The target was the phage tail assembly protein from Enterobacteriaceae.

Target sequence: MESENTIILKKPITAHGEELKELTFREPTGKDIRKNGWPYTMSAGGNIILSGPVIAAYIQDLAGVNPAAVDSMHPTDVNTVGWKIAGFFLVD

Starting minibinder sequence: SRRAKRFALKFFLNALKDFEEAMKNEEESSDEDDEDEEEAEFKLEFARNKLRFAAKLYRIVLRA

Structure prediction before any mutation:
Amino acid sequence: MESENTIILKKPITAHGEELKELTFREPTGKDIRKNGWPYTMSAGGNIILSGPVIAAYIQDLAGVNPAAVDSMHPTDVNTVGWKIAGFFLVD
Amino acid sequence: SRRAKRFALKFFLNALKDFEEAMKNEEESSDEDDEDEEEAEFKLEFARNKLRFAAKLYRIVLRA
């Protein structure tokens, strides 16, 4: 069970003139889905593939950071955050 | 649904296999140069996160 919506970044970024060593995510709402769509697709072969552009949009909206900050993120951090964001869409 | 359970199980098993392969690759690359180690670390973290997601999906499907 995941109990935390904060991801510690491997590489700090700068957002709104402030250095960020972590990102904290609110949970998405129906409005977010209407705006951004789904962060992944399912294939017939039993695979789930993340959508990079959609993930980037969710990072901006859920963590409250500007596009330039997202563009500057280390790929490993984007990967970690991407799967975390996708996990918000698995509602029990 | 039987289709949802089958999909989730297949995805989970694939994610588990990927994670096991990534762990072996990281172990074998620990004495390599920094570039190879960084690539192996990325693949391992990707596989770990994917496996965590797959496990959550499977638990949800089993409860339904």

Every structure and every verdict on binding here came from a computed prediction of the interface, not from measurement.

The first trial made the binder edits K50->L and R52->A, and gave a poorer predicted binder than the starting design. In the binder's second helix, K50 had rested against target W83, while R52 had no lasting contact. The variant could not be placed reliably on the target, so there were no new contacts to explain the loss. The starting design remained the current lead.

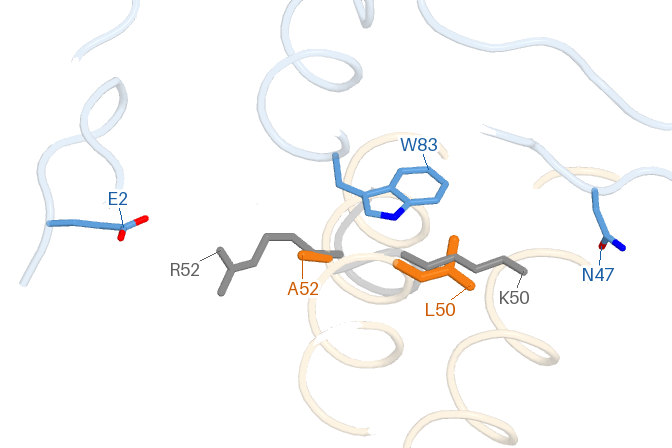
K50->L and R52->A are shown with target E2, N47 and W83, with old side chains in gray, new ones in orange and target residues in blue. Only one of the repeated predictions is pictured each time, with dashes for its possible hydrogen bonds; a bond that most other predictions lack is treated as absent in the text.

The second trial, A4->L with A15->Q, outperformed the starting design in silico by a wide margin. Both positions lay in the binder's first helix, and neither held a steady contact before or after. On the second helix, F42 moved from target P75, T76 and N79 to H74, F46 reached target T76, and N49 gained a hydrogen bond to target N79. The larger side chains may have adjusted how the helices sat, but direct contacts did not explain the gain. Both edits were carried forward in the current lead.

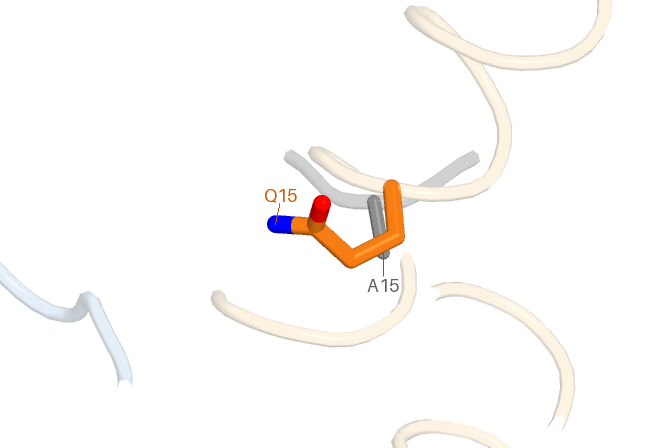
A15->Q is shown, with no target residue near enough to be drawn.

The third trial combined F11->V, E45->L and R63->Q, which together were predicted to be very harmful. F11, in the binder's first helix, had lain against target N47 and I48, whereas the smaller valine met G46 and I48. Binder L45 still touched target T76, and Q63 gave up a marginal contact with target D92. Binder F7 also lost target I48, and binder K50 lost a hydrogen bond to target N47. New hydrogen bonds to the backbone of target G45 and G46 apparently did not make up for the disturbed packing.

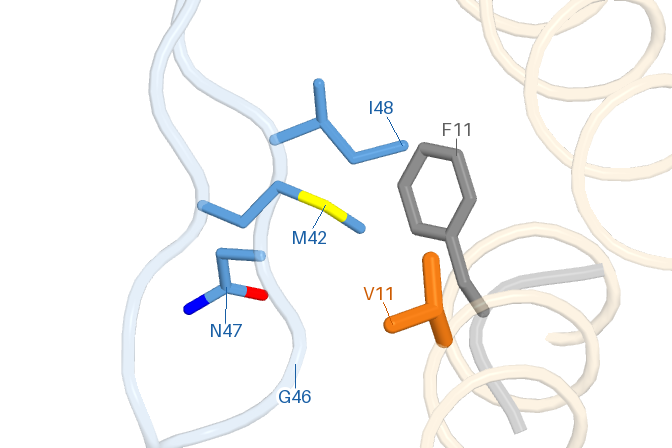
F11->V is shown with target M42, G46, N47 and I48.

With K50->R and I60->L, the fourth trial produced a much poorer predicted binder than the current lead. Arginine kept the charge and the contact with target W83, but not lysine's hydrogen bond to target N47. Near the end of the second helix, leucine stayed on target L90 but let go of D92. Both edits were chemically conservative, which suggested that exact side-chain shape mattered at one or both sites.

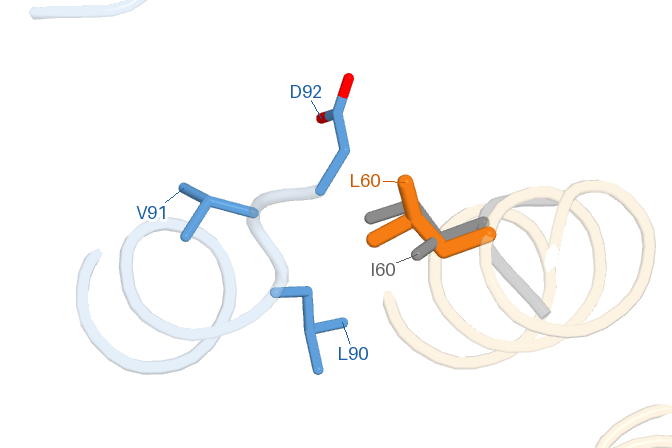
I60->L is shown beside target L90, V91 and D92.

The fifth trial introduced F46->D, N49->G and R63->A, and underperformed in silico. Binder F46 had covered target T76 and N79, while aspartate formed hydrogen bonds to target N79 and W83. Binder N49 had been hydrogen-bonded to target N79 and T80 and had leaned on W83, which glycine only grazed. Alanine lost the faint contact with target D92. Glycine also tends to loosen a helix, so both lost contacts and added flexibility may have contributed.

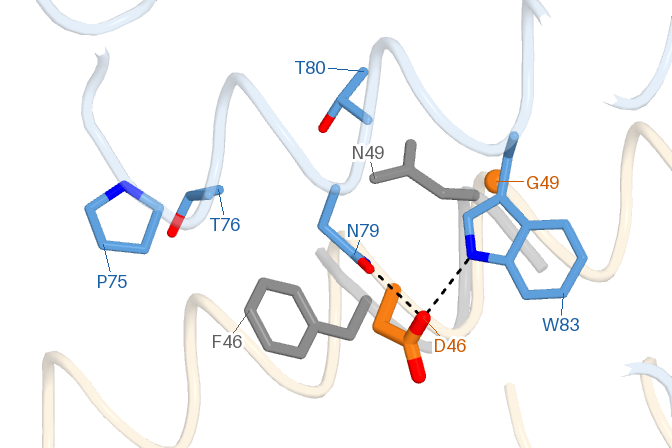
F46->D and N49->G are shown with target P75, T76, N79, T80 and W83.

In the sixth trial, F53->L and R63->H were predicted to be strongly harmful. The ring of binder F53 had occupied a largely hydrophobic pocket between the target's strands and helix, lined by Y40, I48, W83, A86, G87 and L90. Leucine reached only target W83, L90 and V91, and the binder shifted on the target. Histidine made no steady contact, but binder R63 had hardly engaged target D92 anyway. An underfilled pocket was therefore the likelier cause, although the edits were not separated.

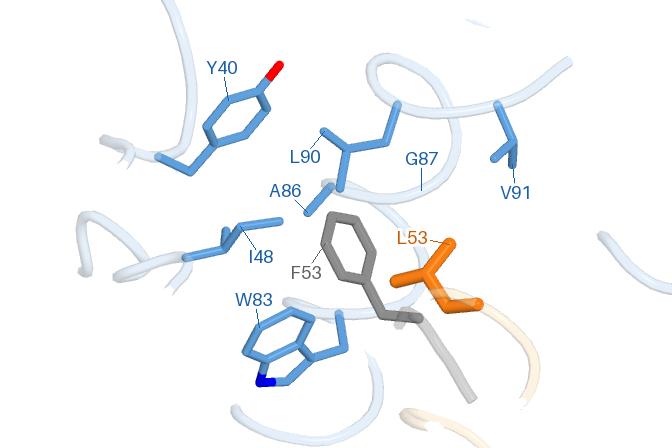
F53->L is shown among target Y40, I48, W83, A86, G87, L90 and V91.

The seventh trial brought together F11->Q, E45->L and I60->V, and the result was a far poorer predicted binder. The original side chains had touched separate parts of the target: F11 at N47 and I48, E45 at T76, and I60 at L90 and D92. No dependable model of the complex emerged. A polar amide would plausibly cover target I48 less well than a ring, but the loss could not be assigned to one edit.

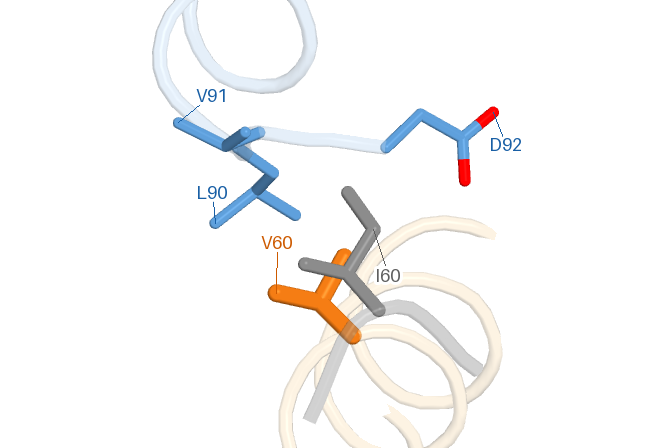
I60->V is shown with target L90, V91 and D92.

The eighth trial, F53->Y with K56->E, greatly underperformed the current lead in silico. Binder K56 had lain along target L90 and donated a hydrogen bond to the backbone of target G87, something a charged glutamate cannot do. Tyrosine added a hydroxyl to the ring in the hydrophobic pocket, where it may have lacked room or a polar partner. These explanations stayed tentative, since the variant's position on the target was uncertain.

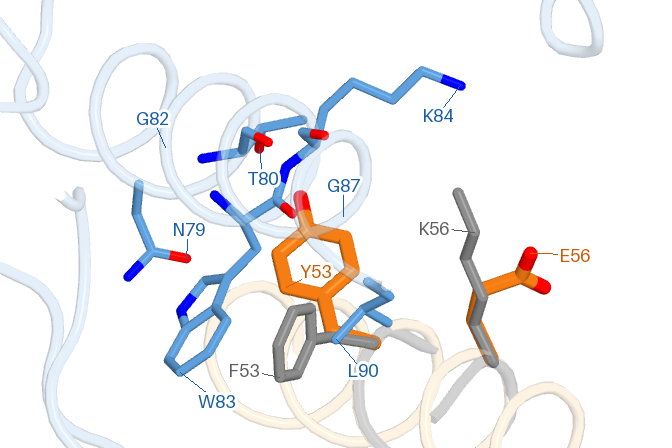
F53->Y and K56->E are shown with the variant laid onto the earlier design's pose, near target N79, T80, G82, W83, K84, G87 and L90.

The ninth trial made D36->E, L57->F and I60->V, and yielded a better predicted binder. Binder L57 had touched only target L90, whereas phenylalanine also reached M42 and I48 on the target's strands. Valine kept target L90 and D92 and added V91, binder F7 picked up target N47, and binder position 36 stayed out of contact. Wider hydrophobic coverage by the new ring was a reasonable explanation, though no variant isolated it. All three edits passed into the current lead.

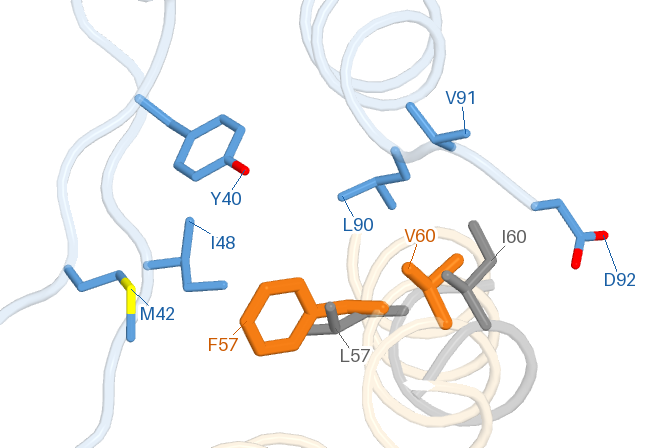
I60->V and L57->F are shown with target Y40, M42, I48, L90, V91 and D92.

F42->N and A64->Q, in the tenth trial, were predicted to be helpful. On the second helix, F42 had rested on target H74, and asparagine instead formed hydrogen bonds to target K10 and T76. This polar edge of the site may have suited a small amide better than a hydrophobic ring. Position 64, at the binder's tail, had no stable contact in either form. The pair was kept, and this design became the current lead.

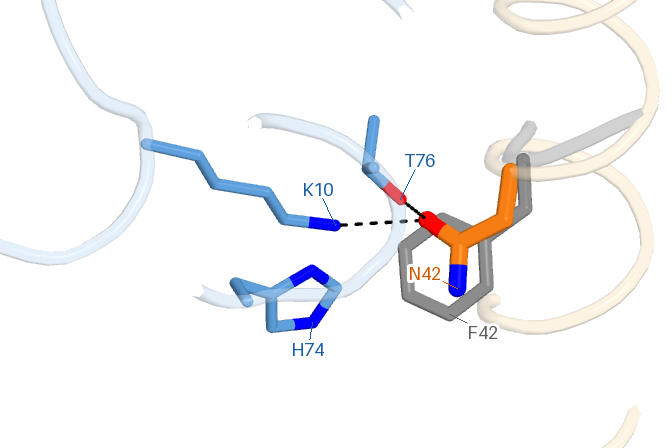
F42->N is shown with target K10, H74 and T76.

The eleventh trial made the binder edits K10->R, N49->P and R63->K, which were predicted to be harmless but brought no gain. Arginine skimmed target G45 as lysine had, and K63 reduced a salt bridge with target D92 to a passing touch. Proline stayed against target T80 and W83 but lost asparagine's hydrogen bonds, and binder N42 lost its bond to target T76. In possible compensation, binder E45 formed a salt bridge with target K10, and the backbone of binder F46 bonded to target N79. The current lead was unchanged.

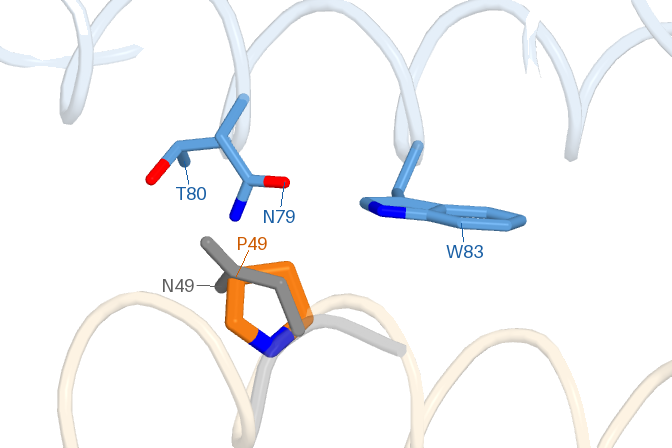
N49->P is shown with target N79, T80 and W83.

The twelfth trial paired L4->F with F7->N and gave a much poorer predicted binder. In the first helix, F7 had spread across target M42, G46, N47 and I48, while asparagine reached only G46. Binder K50 also lost its hydrogen bond to target N47. The new binder F4 sat more firmly on target M42 than leucine had, but apparently could not substitute for a ring at position 7.

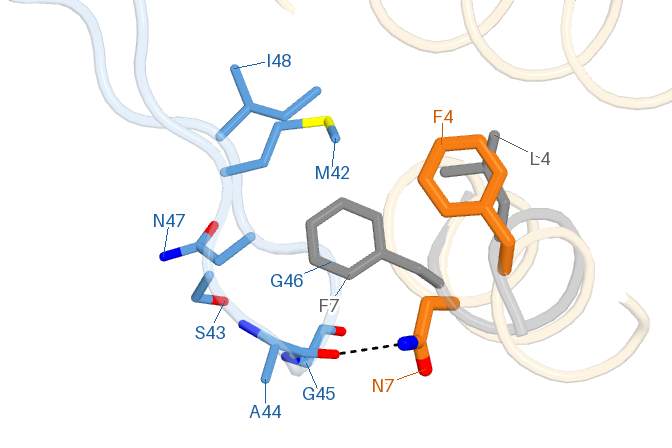
F7->N and L4->F are shown along target residues M42 to I48.

In the thirteenth trial, the binder edits K10->R and N49->P performed about level with the current lead in silico and were not adopted. Arginine now bonded to the backbone of target G45, and proline again lay on target T80 and W83, with the same exchange of polar contacts nearby. This design differed from the eleventh only in retaining binder R63, so the salt bridge to target D92 seemed to add little. Proline usually strains a helix, which made its repeated tolerance here notable.

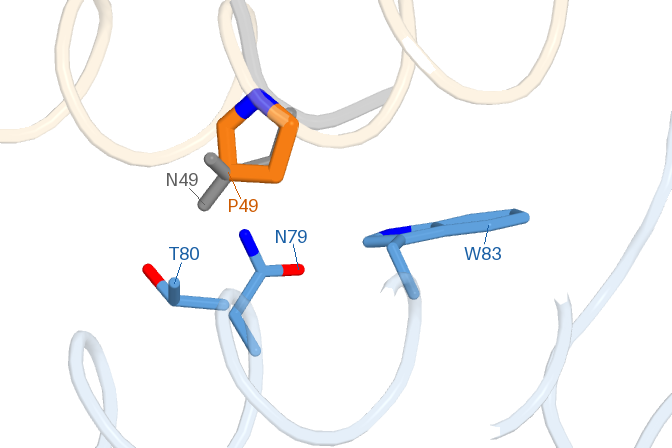
N49->P is shown beside target N79, T80 and W83.

The fourteenth trial, Q15->E with F53->Y, was predicted to be severely harmful. Binder Q15 had only brushed target N47, whereas F53 had filled the hydrophobic pocket, and the variant found no trustworthy placement. Tyrosine at 53 had now accompanied a large loss with different partner edits. That strengthened the inference that the pocket disfavored a hydroxyl, without excluding an effect of the new charge at binder position 15.

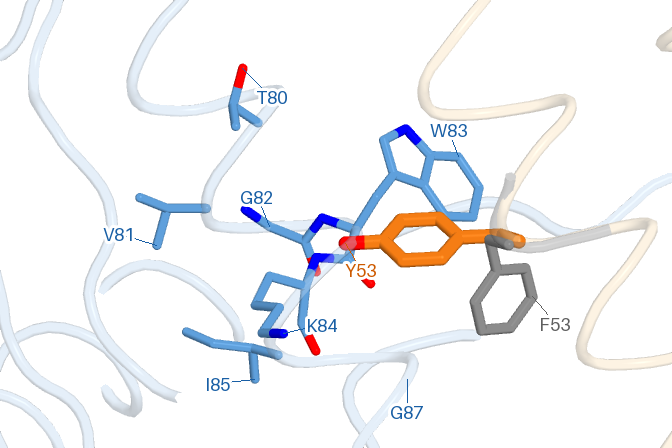
F53->Y is shown with the variant laid onto the earlier design's pose, near target T80, V81, G82, W83, K84, I85 and G87.

With L4->V, F11->L and K56->H, the fifteenth trial underperformed heavily in silico. Valine lost a slight contact with target M42, and histidine stayed on target L90 without lysine's hydrogen bond to the G87 backbone. Leucine kept target N47 and I48 and added G46, yet binder F7, F53 and F57 lost target N47, Y40 and I48, respectively. The edits seemed to have unsettled the other rings even where local contact survived.

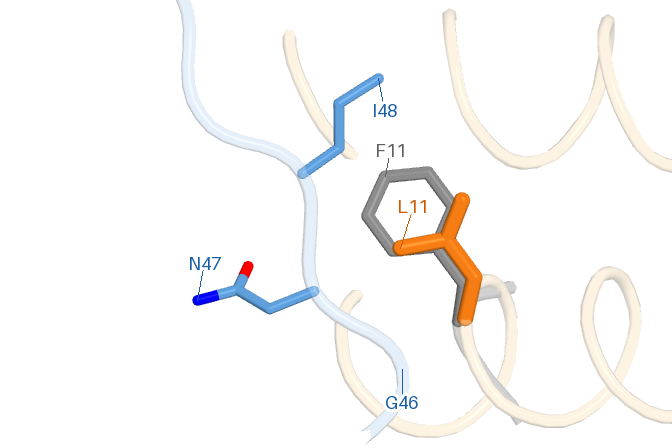
F11->L is shown with target G46, N47 and I48.

The sixteenth trial combined F7->Y, F46->M and F57->A, and the design was a poorer predicted binder. Tyrosine held target M42 and G46 and bonded to the G46 backbone, but left N47 and I48. Methionine kept target N79 while losing P75 and T76, and alanine kept target L90 while losing M42 and I48. Thinner hydrophobic coverage probably outweighed the new hydrogen bonds, including one from binder K50 to the backbone of target I48.

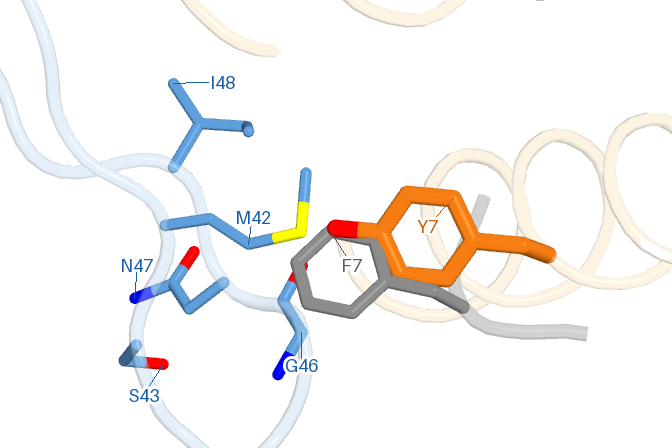
F7->Y is shown with target M42, S43, G46, N47 and I48.

F11->Y and F53->L made up the seventeenth trial, which underperformed the current lead in silico by a large margin. Binder F11 had covered target N47 and I48, and F53 had also met I48 within its pocket. The complex could not be modelled with confidence, so the new contacts were unknown. The outcome agreed with the earlier result for leucine at 53, but said little about tyrosine at 11 on its own.

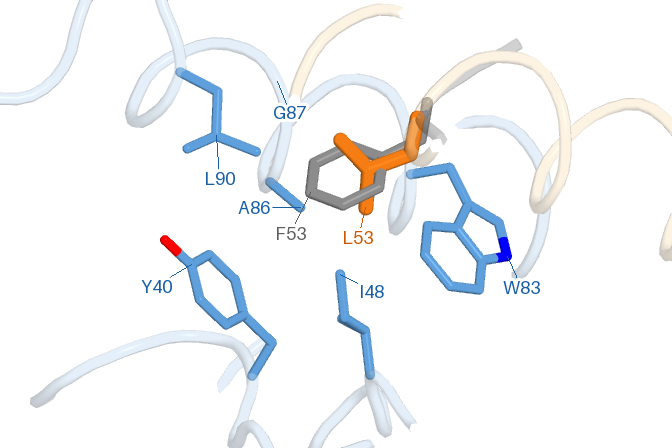
F53->L is shown among target Y40, I48, W83, A86, G87 and L90.

The eighteenth trial made F7->L and N49->Y, a pair predicted to be very harmful. Like asparagine before it, leucine at binder position 7 touched only target G46. Tyrosine lay against target I7 and T80, giving up W83 and the hydrogen bonds to N79 and T80. Binder N42 and K50 also lost their bonds to target T76 and N47, respectively. Too little reach at 7, too much bulk at 49, or both could have been responsible.

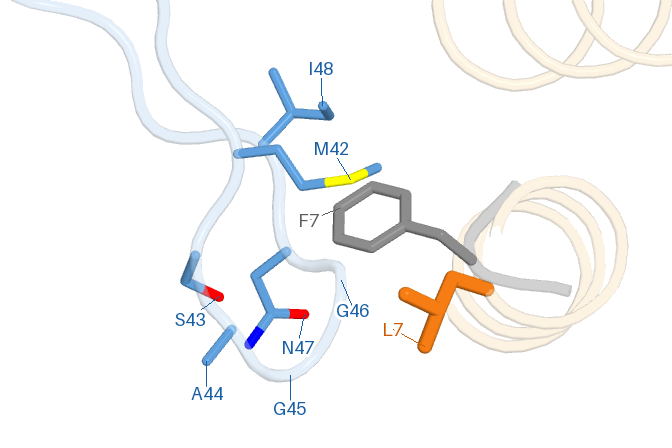
F7->L is shown along target residues M42 to I48.

The best design overall came from the tenth trial and carried A4->L, A15->Q, D36->E, F42->N, L57->F, I60->V and A64->Q. It was a far better predicted binder than the starting design, with a confidently modelled interface.

Final sequence: SRRLKRFALKFFLNQLKDFEEAMKNEEESSDEDDEEEEEAENKLEFARNKLRFAAKFYRVVLRQ

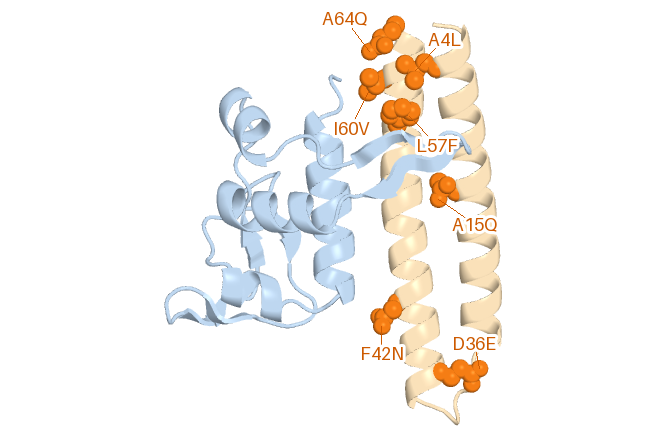
The whole final complex is shown with the target in pale blue, the binder in pale orange and the side chains that differ from the start as orange spheres.

The predictions favored a binder that covered the target's hydrophobic surface with phenylalanines from both helices. Binder F53 filled the pocket around target Y40, I48, W83 and L90, F57 spanned target M42, I48 and L90, and F7 and F11 covered the target's strands and turn between M42 and I48. Every design that replaced one of these rings fared worse, though always with other edits present. Leucine or tyrosine at 53, and smaller side chains at 7 or 11, were the clearest things to avoid.

Around that core, the predictions favored polar side chains with hydrogen-bond partners: binder N42 toward target K10 and T76, K50 toward target N47, and K56 toward the backbone of target G87. The best design also kept E45 and F46 against the target helix bearing T76, and a compact V60 near target V91. Binder position 49 accepted asparagine or proline, both resting on target T80 and W83, whereas designs with glycine or tyrosine there lost ground. Either lysine or arginine appeared acceptable at binder positions 10 and 63. The predictions also favored keeping binder L4 and Q15 together, despite how little they touched the target.